# Mutating an antibody Fv against a DUF721 domain

This site asks a binder to cover exposed nonpolar side chains while accommodating the charges around them, which are costly to strip of water unless they find a partner. It lies on helices and an adjoining strand of a DUF721 domain-containing protein from a Gammaproteobacteria bacterium.

Target sequence: MKKISSFLPKHVINKQDLLTHINTQLNHILEDKLKTKVTITSIKDNILIVFCEDSSVATLMRFEKHRYLKLLNQNSRIKILDMKICI

Starting Fv: VH: QVHLVQSGAEVKEPGSSVTVSCKASGGSLSGHLTSWVRQAPGQGLEWMGGILPHFEYATSAQRFQGRVTFTADESTTTVYMDLSSLRSDDTAVYYCARYQLHIDPDSHYSATLHIPSWGQGTLVTVSS VL: EIVMTQSPATLSLSSGERATLSCRASRSVEYELAWYQQKPGQAPRLLIYDASIRATGFSARFAGSGSGTEFTLTISSLQSEDSAIYYCQQYYDESASTFGQGTKVEIK

Predicted structure:
């Protein structure tokens, strides 16, 4: 059985690796109560698309957006310009 | 449609403390960020800080750090602001205000946060 | 601390005129800016959020614009009920949200 990754373009593989890296970094900076409730699902034009479990999680993420962006950019492979908070 | 009802006016001595309550009707407190804003007579609005009880999250403006505490009681759906070491320039109307999360119709995946609900205000007078 | 400076302090205009209110931030707040309307004896009322999004219940006569450090509230045809004090607020810095000192709008 062939590995499916051997057929993917490098661009696609690099994007998946980038998402995994940024989600790992986000999980490190989130408070314990948030760690399983927030996921970055895509990156478009240096803007993170961030899905939250419910409205209370989204409220905190939106209120703290600037602080999280600053922390993420301290060790980011790319400049993160913004995040879109979704439910 | 949440209604925020605050406790009545208070007259306090310098050096004492005050507690202002903010009762929410129509739902739980814990998943909502409630903030506090004050206004001295004839002056503008001053943000003090807020609380999101579900996450045990509280924050305050630096000028109030060490003097202000925010707490919540879910059984009565009430948020409290405690201000200590009162002085005459703490005389103000104190408002509670609740943030509301909204999905912007022009951007389906963009959540926006705004404050459409304000309490009626509580006058705290600190005698000089 | 991000200082918000509003101008003018007072704006006296006739009914039907265009009012322009300015708000300047001491550092970039991106688009994390709200405008509030406050009438005497009342709590503030949210008018504009995220710099340009009008709150439910306000006429299209009210428009917000700007980003970064310079923001404008425009009332395109001033009505008598628009007489109030208008405040801008930044919420870019989560621990130190601040308001401008206000602009009083009066009808001559």
């Amino acid at each position: 059985m062939k590995k499916i990754s051997s057929f993917l373009p490098k661009h696609v593989i690099n994007k998946q690796d980038l998402l995994t890296h940024i989600n790992t970094q986000l999980n490190h900076i989130l408070e314990d109560k948030l760690k399983t409730k927030v996921t970055i699902t895509s990156i478009k034009d240096n803007i993170l698309i961030v899905f939250c479990e419910d409205s209370s999680v989204a409220t905190l993420m939106r209120f703290e957006k600037h602080r999280y962006l600053k922390l993420l950019n301290q060790n980011s492979r790319i400049k993160i310009l913004d995040m879109k908070i979704c439910i | 449609q949440v209604h925020l009802v605050q406790s009545g006016a208070e007259v306090k001595e310098p050096g004492s403390s005050v507690t202002v309550s903010c009762k929410a009707s129509g739902g739980s407190l814990s998943g909502h960020l409630t903030s506090w804003v004050r206004q001295a007579p004839g002056q503008g609005l001053e943000w003090m800080g807020g609380i999101l009880p579900h996450f045990e999250y509280a924050t305050s403006a630096q000028r109030f750090q060490g003097r202000v505490t925010f707490t919540a009681d879910e059984s009565t759906t009430t948020v409290y602001m405690d201000l200590s070491s009162l002085r005459s320039d703490d005389t103000a109307v104190y408002y509670c205000a609740r943030y509301q999360l909204h999905i912007d119709p022009d951007s389906h995946y963009s959540a926006t946060l705004h404050i459409p609900s304000w309490g009626q205000g509580t006058l705290v007078t600190v005698s000089s | 601390e991000i200082v918000m400076t509003q101008s003018p302090a007072t704006l006296s205009l006739s009914s039907g005129e265009r009012a322009t209110l300015s708000c300047r931030a001491s550092r970039s707040v991106e688009y994390e800016l709200a405008w509030y309307q406050q009438k005497p004896g009342q709590a503030p009322r949210l008018l504009i959020y995220d710099a340009s999004i009008r709150a439910t219940g306000f006429s299209a006569r009210f428009a917000g614009s700007g980003s970064g450090t310079e923001f404008t509230l425009t009332i395109s045809s001033l009505q008598s009920e628009d007489s109030a004090i208008y405040y801008c607020q930044q919420y870019y810095d989560e621990s130190a949200s601040t308001f401008g000192q206000g602009t009083k709008v009066e009808i001559k």

All structures and binding outcomes here came from computation, and none was measured. Binder residues carry H: or L: for the heavy or light chain, and target residues have no prefix. Numbering is sequential along each chain, without an antibody scheme.

At the start, H:Leu33, H:Tyr57, H:Tyr99, H:Leu113 and L:Glu94 surrounded Phe63, while CDR-H2 covered Leu60. CDR-H3 met the backbone of Ile85, and acidic binder residues paired with Lys33, Arg62 and Lys65. Each trial was made on, and compared with, the best design up to that point, called the working design.

## Trial 1: serine in place of H:Tyr99

Serine at this CDR-H3 position gave a large predicted loss and was discarded. The tyrosine ring had rested against Phe63, whereas the variant could not be placed reliably on the target. Removing so much bulk may have left a cavity or unsettled the loop, but there were no dependable new contacts to confirm either.

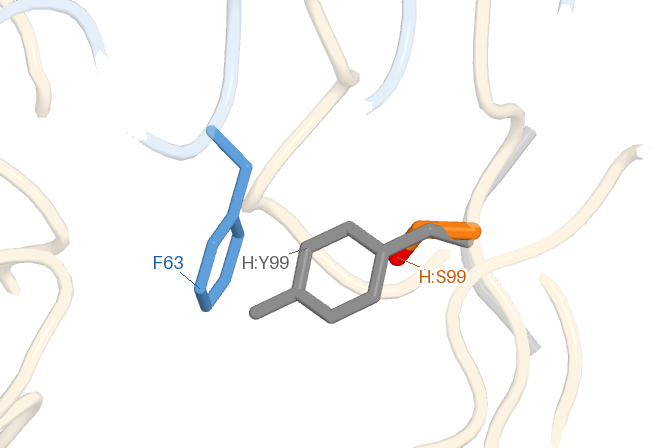
Serine in place of H:Tyr99 near Phe63, overlaid on the earlier pose, with the old side chain gray, the new one orange and the target blue. In every panel, a dashed line is a polar contact in that particular model; the text follows the consensus of the predictions, so the two can differ.

## Trial 2: arginine in place of H:Tyr109

With arginine here in CDR-H3, the Fv was predicted to bind more tightly, and it became the working design. Tyrosine had lain against Cys86. Arginine only grazed Lys84, but neighbouring H:Ser110 gained a hydrogen bond to the Met83 backbone. Any benefit may therefore have been indirect, arising from how the loop met the strand.

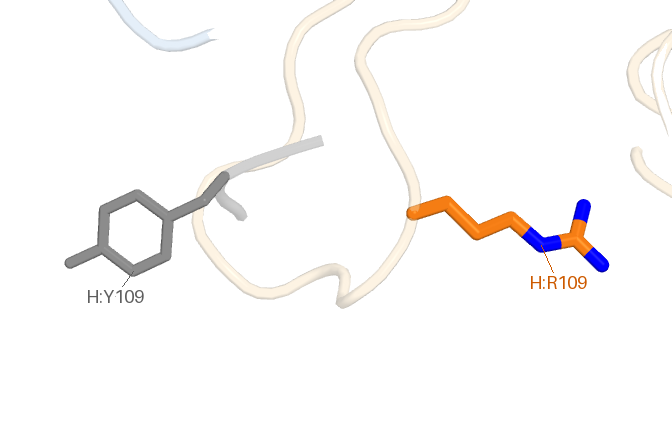
Arginine in place of H:Tyr109, with the old binder overlaid on the new pose and no target residue near enough to draw.

## Trial 3: histidine in place of H:Leu52, glutamine in place of L:Tyr92

These CDR-H2 and CDR-L3 mutations together produced a predicted loss, and neither was kept. Histidine exchanged leucine's packing against Leu60 for a hydrogen bond to the Ser56 backbone, while glutamine stayed against His66 as tyrosine had. H:Gly31 also gained a backbone hydrogen bond to Ser56. The polar contacts may have repaid too little of the lost nonpolar surface, though the two effects were not separated.

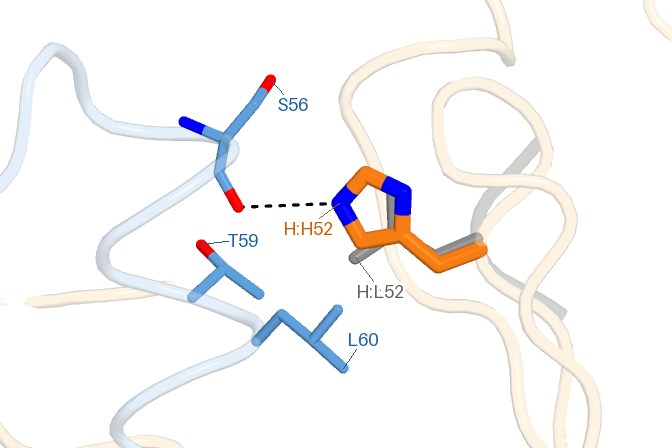
Histidine in place of H:Leu52, with Ser56, Thr59 and Leu60.

## Trial 4: lysine in place of H:His54

Lysine at this CDR-H2 position brought a predicted gain and was carried forward. Histidine had merely brushed Lys33, Lys37 and Ser56. The longer, positively charged lysine formed a salt bridge with Asp54 and a hydrogen bond to Ser56, which plausibly explained the gain. Elsewhere, H:Leu101 reached Ile87, while the H:Ser110 bond to Met83 and the L:Glu32 salt bridge to Lys65 disappeared.

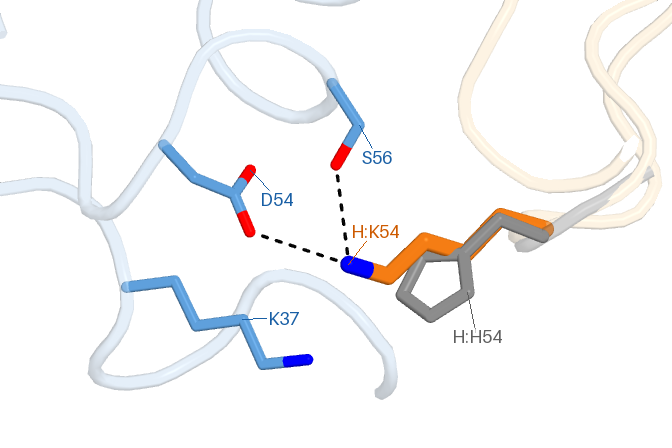
Lysine in place of H:His54, beside Lys37, Asp54 and Ser56.

## Trial 5: valine in place of H:Leu52, aspartate in place of H:Ser110

Tighter binding was predicted for this CDR-H2 and CDR-H3 pair, so both entered the working design. The shorter valine drew back from Leu60. Aspartate preserved serine's contacts with Lys84 and the Ile85 backbone and added a salt bridge to Lys65, although it sat near the similarly charged Asp82.

H:Tyr57 gained contacts with Glu31 and Arg67, and H:Tyr99 no longer packed against Phe63. The salt bridge was a plausible contributor, but neither mutation was tested alone.

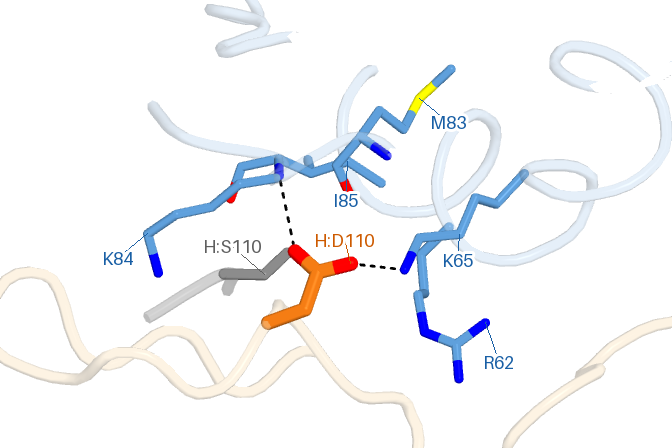
Aspartate in place of H:Ser110, among Arg62, Lys65, Met83, Lys84 and Ile85.

## Trial 6: asparagine in place of both H:Arg109 and L:Glu94

The two asparagines, in CDR-H3 and CDR-L3, were predicted to weaken binding and were dropped. H:Asn109 lacked the earlier backbone hydrogen bond to Lys84 and only skimmed Ile85 and Cys86, while L:Asn94 remained against Phe63. H:Tyr57 and L:Ser95 also lost hydrogen bonds, so a disturbance at either site could have been responsible.

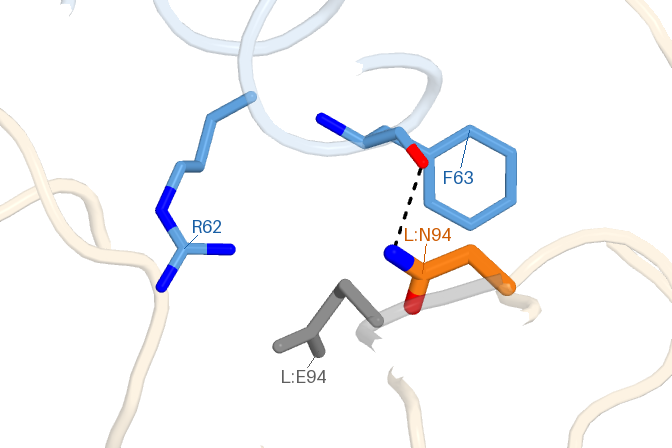
Asparagine in place of L:Glu94, with Arg62 and Phe63.

## Trial 7: aspartate in place of L:Glu32

Shortening this CDR-L1 acid left predicted binding about the same, and glutamate stayed. Both side chains formed a salt bridge with Arg62, whose long, flexible side chain could apparently meet a carboxylate at either distance.

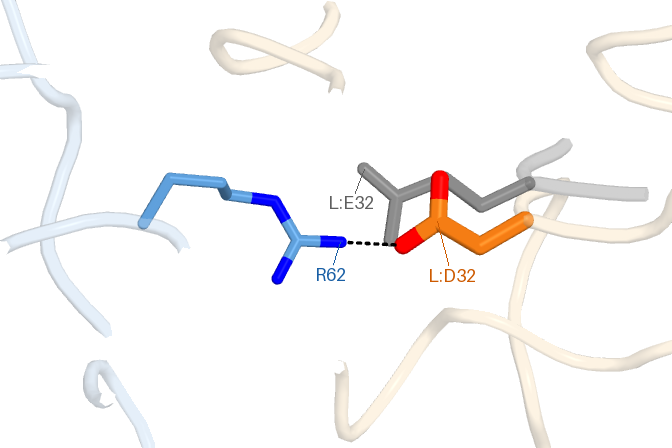
Aspartate in place of L:Glu32, next to Arg62.

## Trial 8: threonine in place of H:Tyr57

Threonine here in CDR-H2 made little predicted difference and was not adopted. It kept tyrosine's packing against Leu60, Phe63 and Glu64, but gave up the Glu31 contact and the hydrogen bonds to Glu64 and Arg67. The H:Lys54 salt bridge also went. Closer packing of H:Val52 against Leu60 and Phe63 may have compensated.

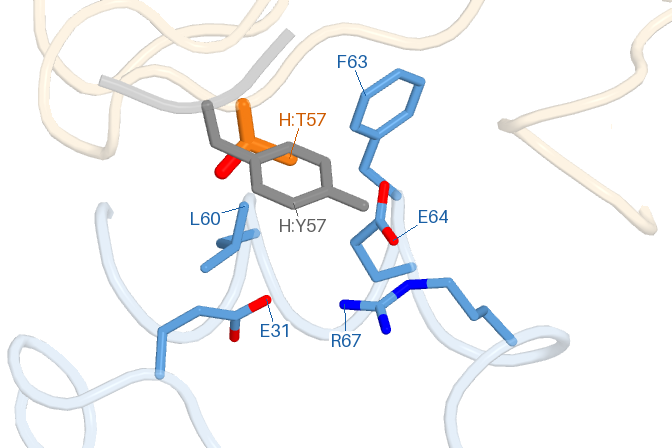
Threonine in place of H:Tyr57, with Glu31, Leu60, Phe63, Glu64 and Arg67.

## Trial 9: phenylalanine in place of H:Gly50, histidine in place of H:Thr59

A large predicted loss followed these two CDR-H2 mutations, and the working design stood. Glycine had been just within reach of Phe63, and threonine had packed against it. The variant yielded no reliable bound structure. Two added rings may have crowded the space that Phe63 occupied.

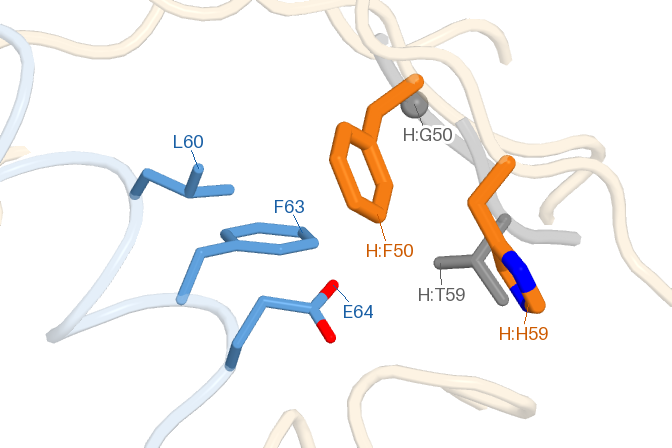
Phenylalanine in place of H:Gly50 and histidine in place of H:Thr59, with Leu60, Phe63 and Glu64.

## Trial 10: leucine in place of H:Ile103

Predicted binding was essentially unchanged by this CDR-H3 mutation, so isoleucine remained. Both isomers lay against Ile87, suggesting that this nonpolar contact was indifferent to where the side chain branched.

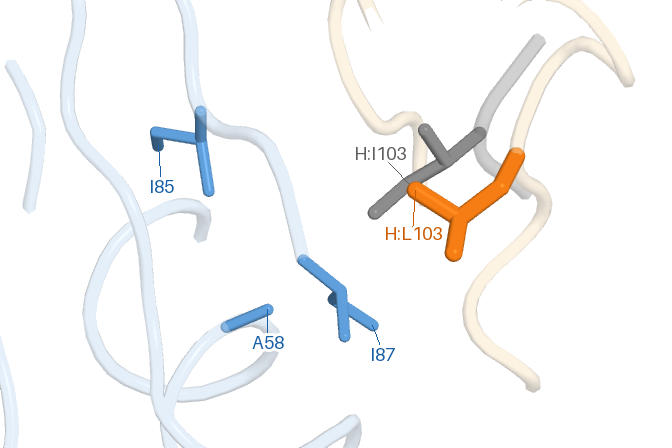
Leucine in place of H:Ile103, near Ala58, Ile85 and Ile87.

## Trial 11: tyrosine in place of H:Phe55

The variant with tyrosine at this CDR-H2 position was predicted to bind far more weakly and was set aside. Its ring still covered Leu34, Ser56, Val57 and Leu60, and it added contact with Lys33 and a hydrogen bond to Ser56. However, H:Lys54 lost its packing against Ser56, and L:Ser95 its bond to Glu64.

These changes did not readily explain so large an effect. Burying a hydroxyl among mostly nonpolar groups may have cost more than its hydrogen bond returned.

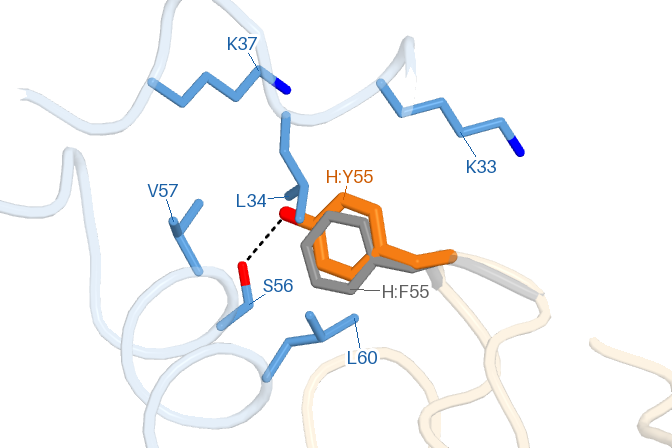
Tyrosine in place of H:Phe55, among Lys33, Leu34, Lys37, Ser56, Val57 and Leu60.

## Trial 12: phenylalanine in place of L:Tyr92

Removing this CDR-L3 hydroxyl was predicted to be roughly neutral, and tyrosine was retained. Either ring leaned on His66, and the backbone hydrogen bond to Arg62 persisted, joined by another to His66. The hydroxyl thus appeared dispensable.

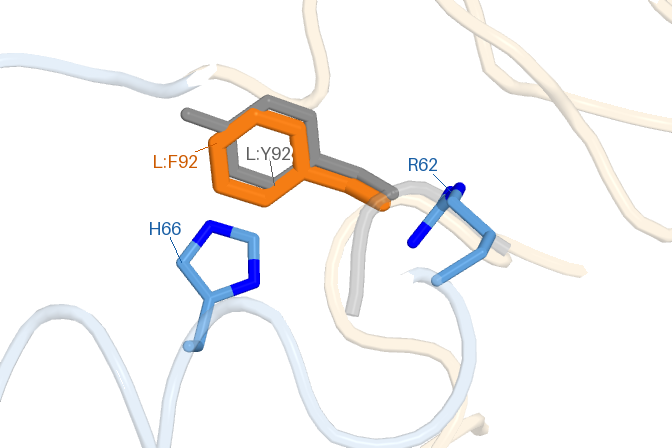
Phenylalanine in place of L:Tyr92, beside Arg62 and His66.

## Trial 13: threonine in place of both H:Leu101 and L:Glu32

Threonines at these CDR-H3 and CDR-L1 positions caused a large predicted loss and were rejected. H:Thr101 traded packing against Ser55 and Ala58 for a hydrogen bond to Thr59. Uncharged L:Thr32 lost the salt bridge and scarcely reached Arg62, while H:Trp47 and H:Leu113 came away from Phe63. Lost charge pairing, thinner nonpolar cover or both could have accounted for the result.

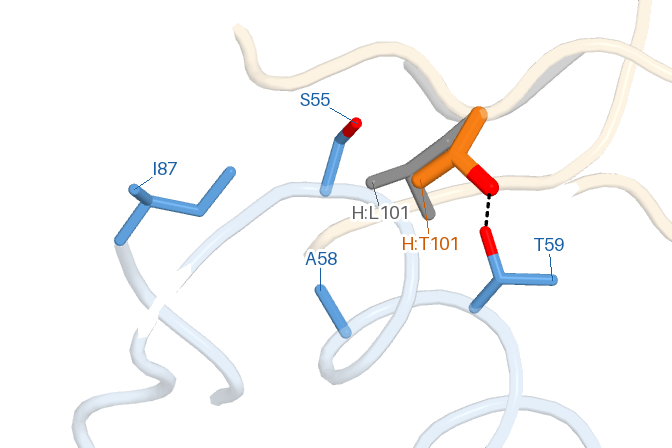
Threonine in place of H:Leu101, with Ser55, Ala58, Thr59 and Ile87.

## Trial 14: tyrosine in place of L:Ser95

With tyrosine here in CDR-L3, the Fv was predicted to bind more weakly, so serine stayed. Serine had nestled against Phe63, hydrogen bonding to its backbone and to Glu64. Tyrosine made only glancing contact with Arg67, and H:Tyr57 lost its hold on Glu31 and Arg67. The ring was probably too large to put a hydroxyl where serine could.

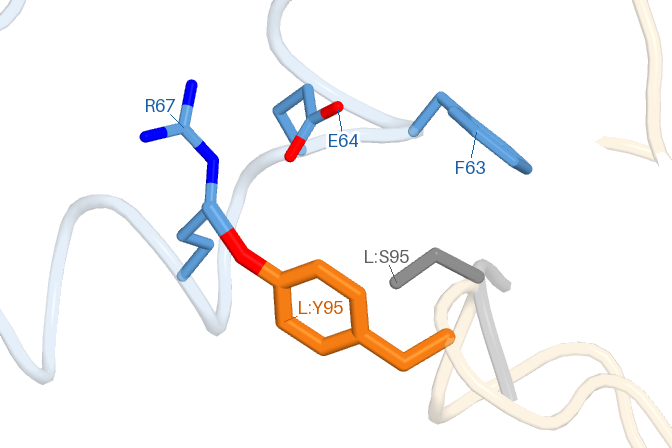
Tyrosine in place of L:Ser95, near Phe63, Glu64 and Arg67.

## Trial 15: leucine in place of H:Lys54, lysine in place of H:Tyr57

Much weaker binding was predicted for this CDR-H2 pair, which was not kept. Leucine could not reproduce the polar contacts with Asp54 and Ser56, and made only a backbone hydrogen bond to Lys33. H:Lys57 paired with Glu31, but left Phe63 and brought its positive charge near Arg67.

The binder shifted, and H:Trp47 and H:Leu113 also lost Phe63. That uncovering may have mattered, though it could not be assigned to either mutation.

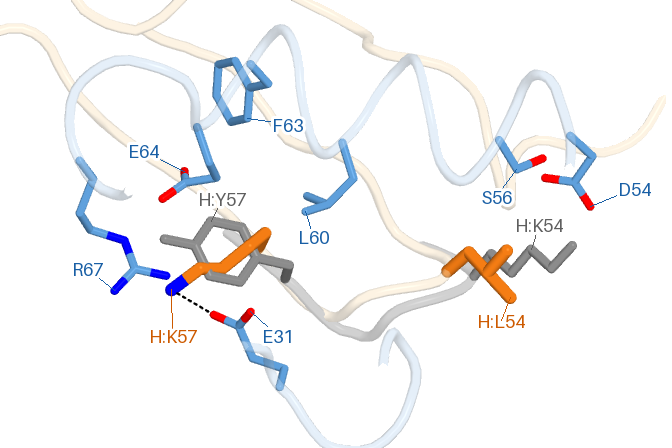
Leucine in place of H:Lys54 and lysine in place of H:Tyr57, with Glu31, Asp54, Ser56, Phe63 and Arg67.

## Trial 16: isoleucine in place of H:Leu33, tryptophan in place of H:Tyr57

This CDR-H1 and CDR-H2 combination gave a large predicted loss and went no further. Isoleucine kept the Phe63 contact and added Thr59. Tryptophan matched tyrosine except for the hydrogen bond to Arg67. H:Lys54 lost its bond to Ser56 and L:Ser95 its side-chain bond to the Phe63 backbone, while L:Glu94 gained a salt bridge to Arg62. The contacts left the size of the loss unexplained, although strain from the altered shapes was possible.

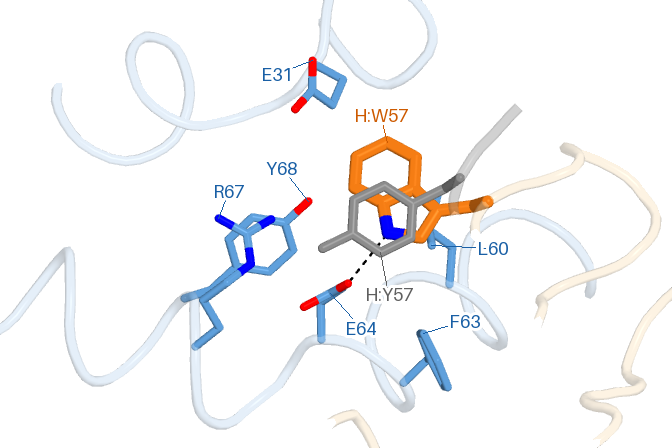
Tryptophan in place of H:Tyr57, among Glu31, Leu60, Phe63, Glu64, Arg67 and Tyr68.

## Trial 17: tryptophan in place of H:Gly50

Tryptophan at this CDR-H2 position was predicted to weaken binding greatly, and glycine remained. Where glycine had hardly met Phe63, the indole pressed against both Phe63 and Glu64. Despite other new contacts, H:Trp47 lost Phe63, H:Phe55 lost Leu60, and H:Lys54 lost its hydrogen bond to Ser56. The added bulk seemed to displace established contacts, consistent with the trial that put phenylalanine here.

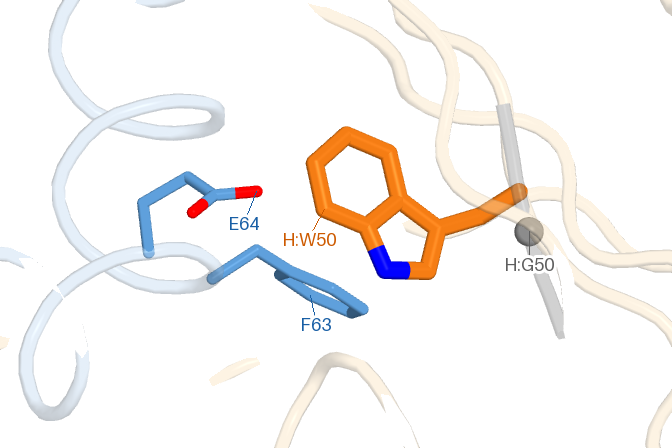
Tryptophan in place of H:Gly50, with Phe63 and Glu64.

## The combined mutations

The best design overall came from trial 5 and was predicted to bind far more tightly than the start. It carried valine in place of H:Leu52, lysine in place of H:His54, arginine in place of H:Tyr109 and aspartate in place of H:Ser110.

Final Fv: VH: QVHLVQSGAEVKEPGSSVTVSCKASGGSLSGHLTSWVRQAPGQGLEWMGGIVPKFEYATSAQRFQGRVTFTADESTTTVYMDLSSLRSDDTAVYYCARYQLHIDPDSHRDATLHIPSWGQGTLVTVSS VL: EIVMTQSPATLSLSSGERATLSCRASRSVEYELAWYQQKPGQAPRLLIYDASIRATGFSARFAGSGSGTEFTLTISSLQSEDSAIYYCQQYYDESASTFGQGTKVEIK

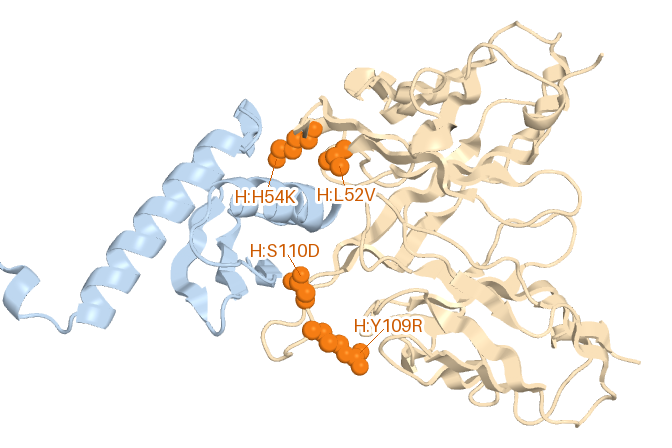
The final complex, with the target pale blue, the binder pale orange and the mutated side chains as orange spheres.

## What the predictions favored

The predictions favored a close, largely nonpolar enclosure for Phe63, lined by H:Leu33, H:Trp47, H:Tyr57, H:Thr59 and H:Leu113. Small residues suited its margins, with H:Gly50 leaving room and L:Ser95 supplying hydrogen bonds. Over Leu34, Val57 and Leu60, the plain ring of H:Phe55 was strongly preferred to tyrosine.

Around this core, the favored design matched charges: H:Lys54 with Asp54, H:Glu56 with Lys33, H:Asp110 with Lys65, and L:Glu32 with Arg62. Of these, only H:Lys54 was shown to give a predicted gain by itself. Along the strand, CDR-H3 made hydrogen bonds involving backbone groups, and arginine was preferred to tyrosine at H:109. There was latitude for threonine at H:57, leucine at H:103, aspartate at L:32 and phenylalanine at L:92.

The predictions argued against large rings at H:50 or L:95, a hydroxyl on H:Phe55, and combinations that broke a salt bridge while uncovering Phe63. An extra hydrogen bond was not enough when it came with disturbed packing in the core.